Biochemist: The target is a helix-turn-helix domain-containing protein from Staphylococcus chromogenes, and the starting design is a 78-residue minibinder.

Target sequence: MKLIPNKKEIRKAMIDLDLSYQGLADEVGLSRAYLSRILNDQVPESVAYNVTQALGGGITKYFKAEYTSEEVELFKEFLKSGQKKLKAN

Starting binder sequence: MKLTKKEKKEKLKKRVVKQLKELFGFHVFDNIDSSDLEEILEDMLDNEDSRFIFKLEVFLEKNPGEVEEILKEVKEED

Predicted structure:
Amino acid sequence: MKLIPNKKEIRKAMIDLDLSYQGLADEVGLSRAYLSRILNDQVPESVAYNVTQALGGGITKYFKAEYTSEEVELFKEFLKSGQKKLKAN
Amino acid sequence: MKLTKKEKKEKLKKRVVKQLKELFGFHVFDNIDSSDLEEILEDMLDNEDSRFIFKLEVFLEKNPGEVEEILKEVKEED
């Protein structure tokens, strides 16, 4: 899974919270320089999660996710298994 | 205070359970109460690692229409 930042939405949330890039970096436990760099490229999953927690809302508000076909098949298998288990109850 | 790996997985699991309850409750089950549904979903997620659970959370949030289509297909196949 690749996580591509939506900088517009991230900036909007930061403005709404009166949060600087330094403030966000402090919240997620990163240097400001590192945070700024990865927000222009791809973001590691743990960082994306922590940024979302700091800004509030859902992770897809701030990041576009790209999945492999293998990952999608795993999600389908999980959902099918869950639906089958719930039917059996 | 630091969160352990187990504690991080538990928080992630609870968020995903909440999303799944809405999806399965909407599509499938008149006769199962919320706590039983939650228990079954938590057991399923206990069998998965935290990386899978995180990816699933993102997928469920990003693709609600696609998730609903998957659940319809599974229901029809059965």

How does the binder sit?

Structural biologist: The structures and all effects on binding come from a prediction model, not from laboratory measurement. The binder has four helices and gathers around the target's C-terminal helix. Binder Met44, Leu45, Phe52 and Leu56 surround target Phe78, while binder Phe24, Leu37 and Ile40 meet target Leu86. The binder's third helix also reaches target Ile59, Thr60 and Tyr67, and its fourth lies along target Lys76, Leu79 and Lys80.

Biochemist: Call the best design so far the template. What does the substitution K62Q do to it?

Structural biologist: Predicted binding is improved, and this variant becomes the template. In the binder's third helix, Lys62 only rests against target Thr60. Gln62 keeps that contact, adds target Lys64 and Ala65, and hydrogen-bonds to the backbone of target Phe63 and Ala65. Its amide probably suits the exposed backbone of that strand.

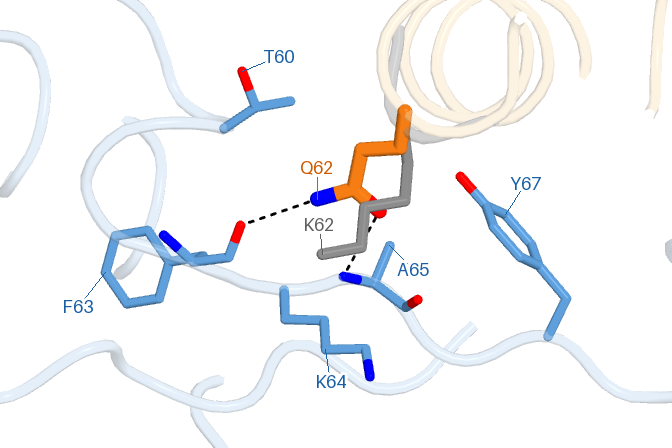
K62Q beside target Thr60, Phe63, Lys64 and Ala65, with the old side chain gray, the new one orange and target residues blue. The close-ups each come from a single predicted structure, whose polar contacts are dashed; only those that persist from model to model count as bonds in the text.

Biochemist: And Q62F, at the same position?

Structural biologist: It ranks far worse, so Gln62 stays. The binder can no longer be placed reliably. A phenyl ring cannot make the amide's hydrogen bonds to the strand, and its bulk may also fit poorly.

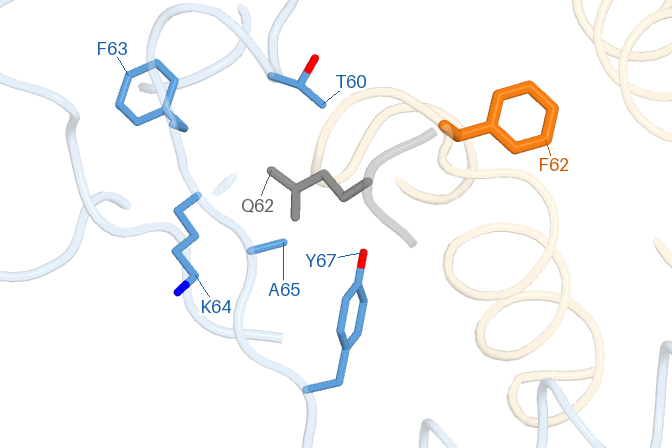
Q62F overlaid on the template's pose, near target Thr60, Phe63 and Ala65.

Biochemist: What about D78N?

Structural biologist: Predicted binding is essentially unchanged, and the template stands. The binder's terminal Asp78 forms a salt bridge with target Lys87, whereas Asn78 has no lasting contact. That bridge seems to contribute little.

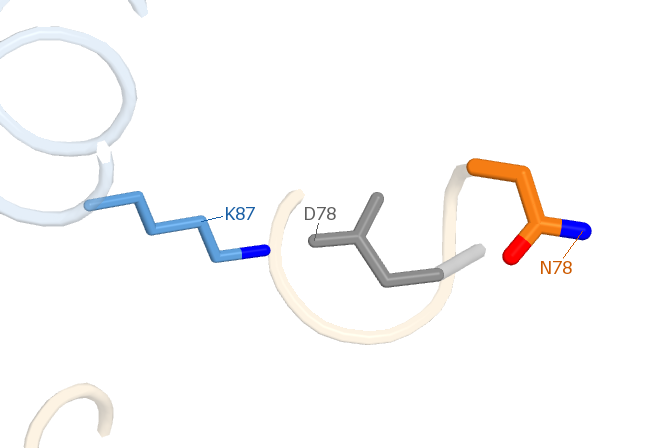
D78N beside target Lys87.

Biochemist: How does F29N+F59L fare?

Structural biologist: It ranks about level and is not kept. Binder loop position 29 makes no stable contact in either the template or the variant. In the third helix, Leu59 lies against target Tyr67 and Phe75 as Phe59 does, and retains the backbone hydrogen bond to Tyr67, so the ring appears dispensable.

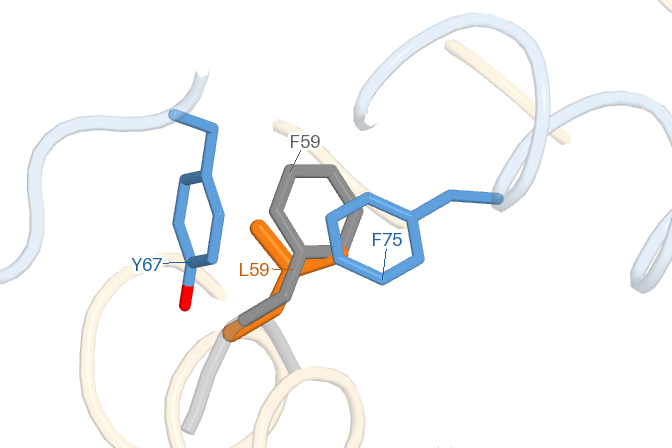
F59L with target Tyr67 and Phe75.

Biochemist: And V28A+M44L?

Structural biologist: Predicted binding is about the same, so neither is adopted. Binder loop residue Val28 touches target Leu86, while Ala28 only grazes target Gln83. In the second helix, Leu44 loses methionine's contacts with target Ser81 and Gly82 but holds Phe78 and Lys85, which may be enough.

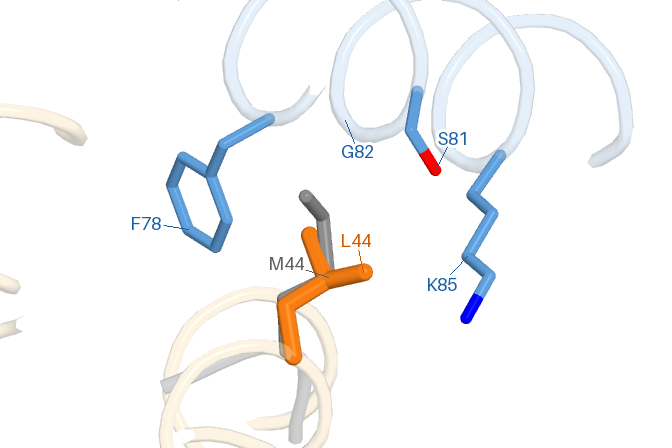
M44L with target Phe78, Ser81, Gly82 and Lys85.

Biochemist: What happens with L3E+L41F?

Structural biologist: It scores far above the template and replaces it. Neither binder leucine has a steady contact. Near the N-terminus, Glu3 now lies against target Tyr49 and hydrogen-bonds to it. In the second helix, Phe41 meets target Phe78, Gly82 and Leu86, plausibly filling the space that glycine leaves on a helix surface. Binder Lys8 and Lys11 also engage target Tyr49 and Gln53, respectively, though binder Leu20 and Phe24 give up contacts. The gain cannot be assigned to either substitution alone.

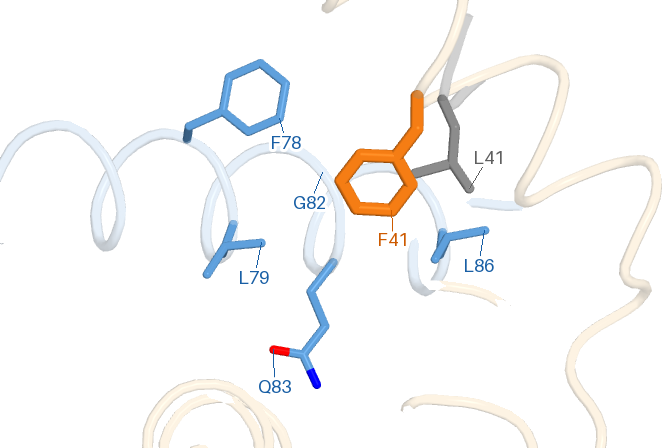
L41F with target Phe78, Gly82 and Leu86.

Biochemist: What about R15H+L56R+E61Q?

Structural biologist: Predicted binding is greatly reduced, with no dependable pose, and the template stays. There, binder Arg15 brushes target Gln53, binder Glu61 hydrogen-bonds to target Thr60, and binder Leu56 sits against target Phe75 and Phe78. Putting a charge against those rings is a likely cause, though it is not tested separately.

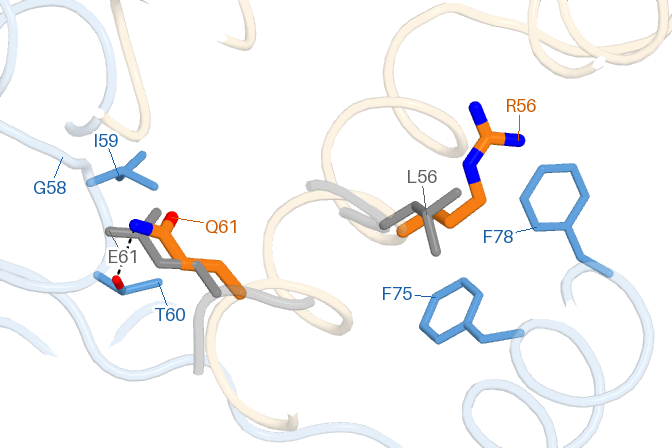
L56R and E61Q with target Thr60, Phe75 and Phe78.

Biochemist: And F59M+I70V+E73D?

Structural biologist: It ranks alongside the template and is set aside. Binder Met59 preserves the contacts with target Tyr67 and Phe75. In the fourth helix, the smaller Val70 loses target Leu79, and the shorter Asp73 loses the salt bridge to target Lys80. Those losses appear tolerable in this combination.

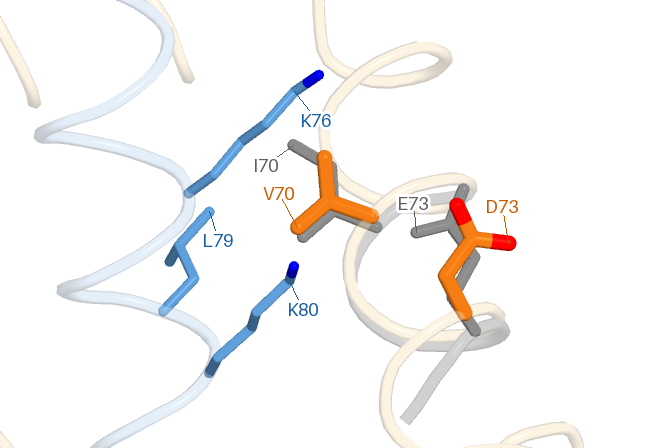
I70V and E73D with target Lys76, Leu79 and Lys80.

Biochemist: What does D36W do?

Structural biologist: It leaves predicted binding effectively unchanged and is not retained. Asp36, in the binder's second helix, hardly reaches target Leu86, while Trp36 rests on target Leu86 and Asn89. Extra contact at this end of the target apparently adds little by itself.

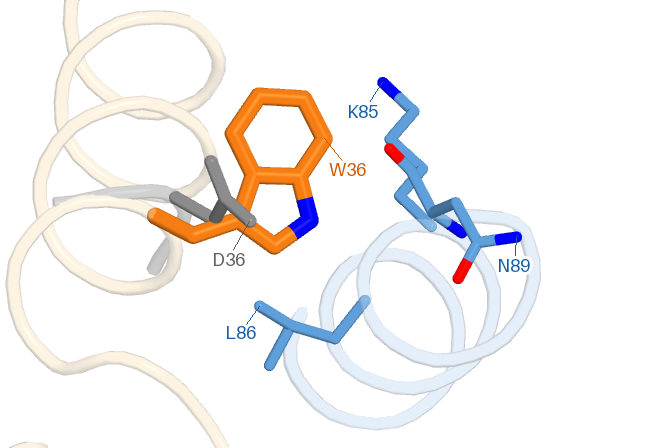
D36W near target Lys85, Leu86 and Asn89.

Biochemist: How about E48M+I70V?

Structural biologist: That variant scores below the template and is dropped. Binder loop residue 48 touches target Phe78 either way, and Val70 again loses target Leu79. Elsewhere, binder Glu3 and Phe54 stop packing against target Tyr49, and binder Lys11 loses its bond to target Gln53, although binder Glu66 gains a salt bridge to target Lys76. Since I70V is tolerated in the earlier combination, Met48 is suspect, but unproven.

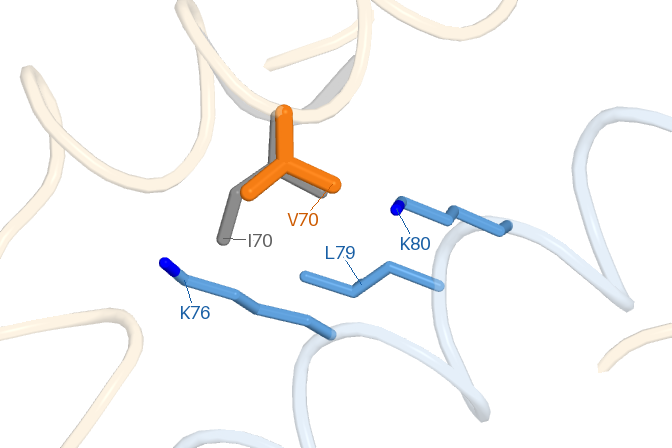
I70V with target Lys76, Leu79 and Lys80.

Biochemist: And D36K+L37V+V74I?

Structural biologist: It ranks better, and all three enter the template. Binder Lys36 reaches target Leu86 and Asn89, while binder Val37 keeps leucine's contact with Leu86. In the fourth helix, Ile74 adds target Leu79 to valine's Lys80 and Gln83, as binder Leu60 and Ile70 let go of Leu79. Binder Glu77 also gains a salt bridge to target Lys80. The repacking may help, but the contributions cannot be separated.

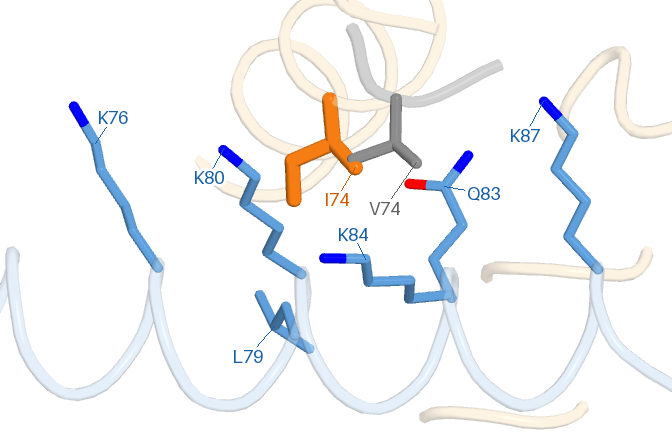
V74I with target Leu79, Lys80 and Gln83.

Biochemist: What comes of R15S+I74W?

Structural biologist: Predicted binding is roughly unchanged, so the template holds. In the binder's first helix, Ser15 loses arginine's marginal touch on target Gln53. Binder Trp74 keeps target Gln83 but trades Leu79 and Lys80 for Lys87, suggesting room for a large ring without a clear benefit.

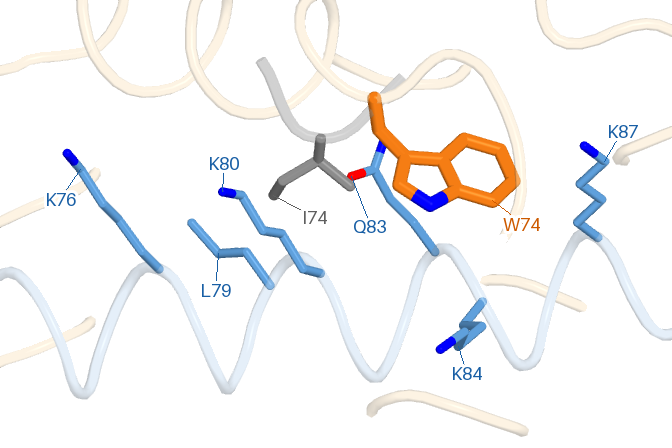
I74W with target Leu79, Lys80, Gln83 and Lys87.

Biochemist: And L45I+Q62V+L71Y?

Structural biologist: It scores far below the template and is discarded, with no trustworthy placement. In the template, binder Leu45 contacts target Phe78, and binder Leu71 contacts target Leu79. Valine cannot reproduce the side-chain hydrogen bond from binder Gln62 to the target's Ala65 backbone. That echoes Q62F, though the other substitutions may share the blame.

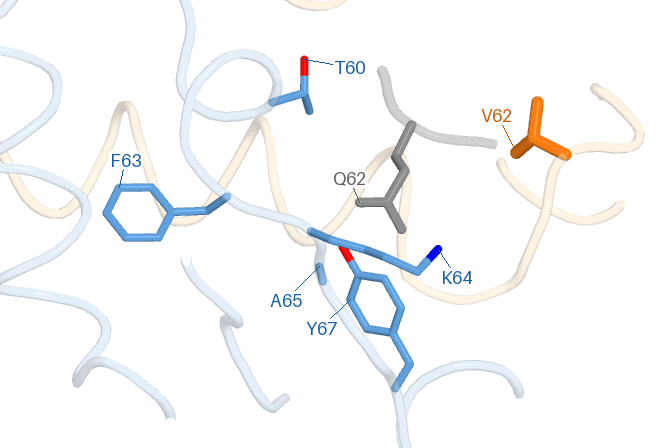
Q62V overlaid on the template's pose, near target Thr60, Ala65 and Tyr67.

Biochemist: What about L12Y+F29W?

Structural biologist: Predicted binding is reduced, and neither is kept. In the binder's first helix, Tyr12 settles against target Tyr49, which Leu12 only skims, and Trp29 meets target Gln83 as Phe29 does. However, binder Phe54 loses target Tyr49, and binder Phe24 loses target Gln83. The larger rings may be displacing existing contacts.

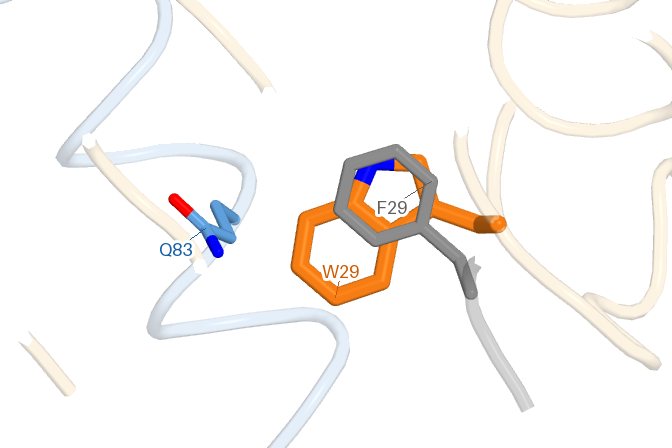
F29W beside target Gln83.

Biochemist: How does E61R compare?

Structural biologist: It ranks worse, so Glu61 remains in the binder's third helix. Both side chains lie against target Thr60, while binder Phe24 and Phe29 lose target Gln83 in the variant. The charge reversal may matter, but the local contacts do not explain the result.

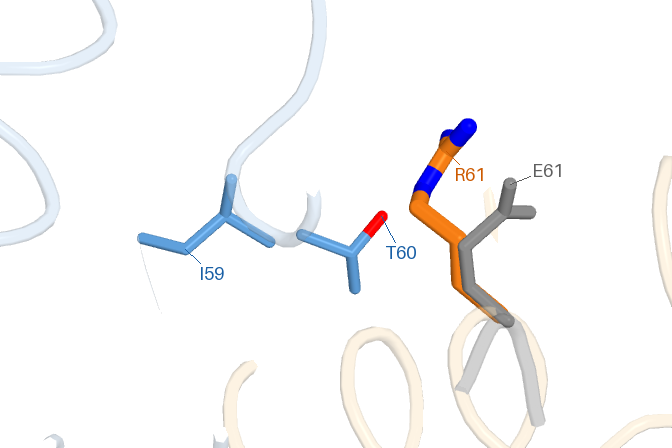
E61R with target Ile59 and Thr60.

Biochemist: And F52D+K55R?

Structural biologist: It scores about even with the template, which is retained. In the binder's third helix, Asp52 gives up phenylalanine's contacts with target Phe75 and Phe78. Arg55 keeps most of lysine's contacts, including the salt bridge to target Glu45, but not the one to target Glu71. Binder Phe52 seems less important than its contacts suggest, unless Arg55 compensates.

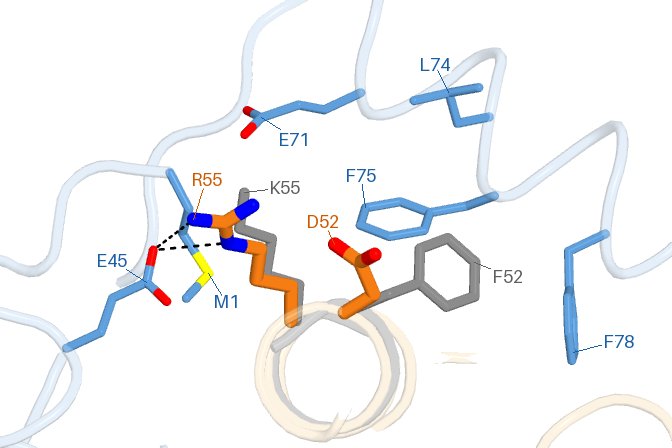
F52D and K55R with target Glu45, Glu71, Phe75 and Phe78.

Biochemist: What does I40G+L45H do?

Structural biologist: Predicted binding is sharply reduced, no reliable pose emerges, and the variant is rejected. In the template's second helix, Ile40 covers target Lys85 and Leu86, and Leu45 meets target Phe78. Glycine removes a side chain and tends to destabilize helices, while histidine brings polarity to a hydrophobic contact. Either could be responsible.

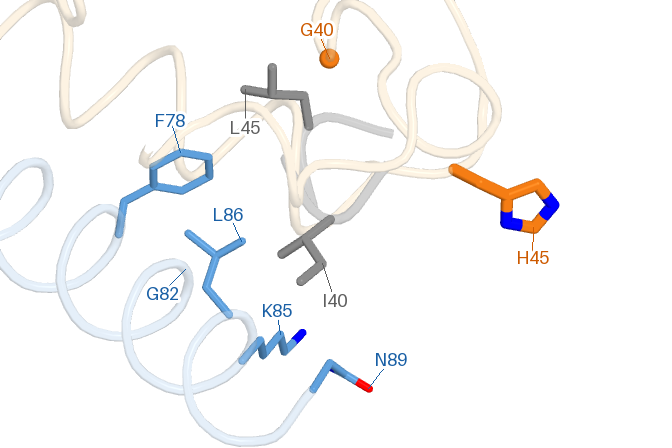
I40G and L45H overlaid on the template's pose, with target Phe78, Lys85 and Leu86.

Biochemist: And M1Q+N63D?

Structural biologist: Predicted binding is improved, and both are carried forward. Binder Met1 only grazes target Glu27 and Gln53, and Gln1 has no persistent contact. In the loop after the third helix, Asp63 hydrogen-bonds to target Tyr67, which Asn63 scarcely reaches. A carboxylate is a good acceptor for a tyrosine hydroxyl, so this may explain the gain, although it is not isolated. Meanwhile, binder Lys55 loses its backbone bond to that tyrosine.

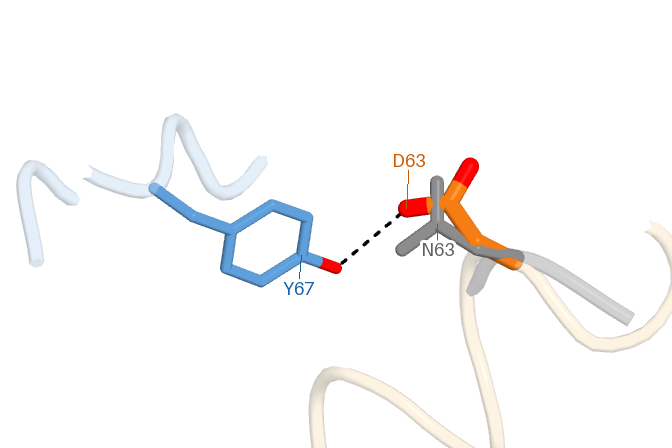
N63D beside target Tyr67.

Biochemist: Which design ranks best overall?

Structural biologist: That variant does. It carries M1Q+L3E+D36K+L37V+L41F+K62Q+N63D+V74I, ranks far better than the start, and has a confidently predicted interface.

Its sequence: QKETKKEKKEKLKKRVVKQLKELFGFHVFDNIDSSKVEEIFEDMLDNEDSRFIFKLEVFLEQDPGEVEEILKEIKEED

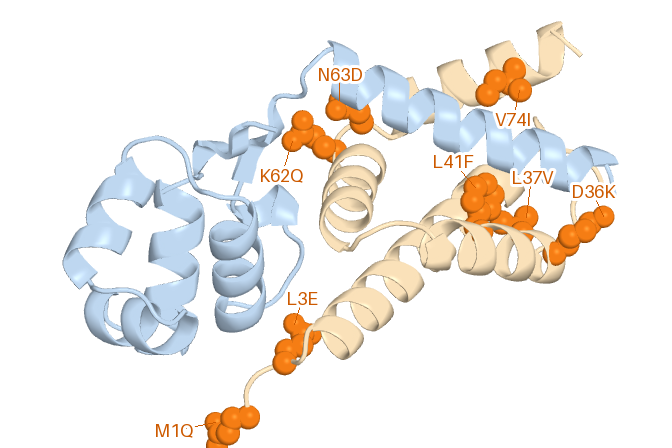
The whole final complex, with the target pale blue, the binder pale orange and side chains that differ from the start as orange spheres.

Biochemist: So what does this target want from a binder?

Structural biologist: The predictions favor a hydrophobic face against the target's C-terminal helix. Binder Phe41, Met44, Leu45 and Leu56 surround target Phe78, and binder Phe24, Val37 and Ile40 cover target Leu86. Around that face they favor hydrogen-bonding side chains. The clearest case is binder Gln62 against the target strand at Ala65. Binder Glu3 at target Tyr49 and binder Asp63 at target Tyr67 are supported, like Phe41, only by paired substitutions.

Binder position 59 accepts phenylalanine, leucine or methionine in the combinations tried, and the salt bridges from binder positions 73 and 78 appear optional. The predictions argue against a hydrophobic residue at binder position 62 and arginine at 61. Less certainly, they argue against a charge at 56, glycine at 40 and replacing Leu45. They also give no reason to add bulk at the rim, since no variant with tryptophan at binder position 29, 36 or 74 scores above its template.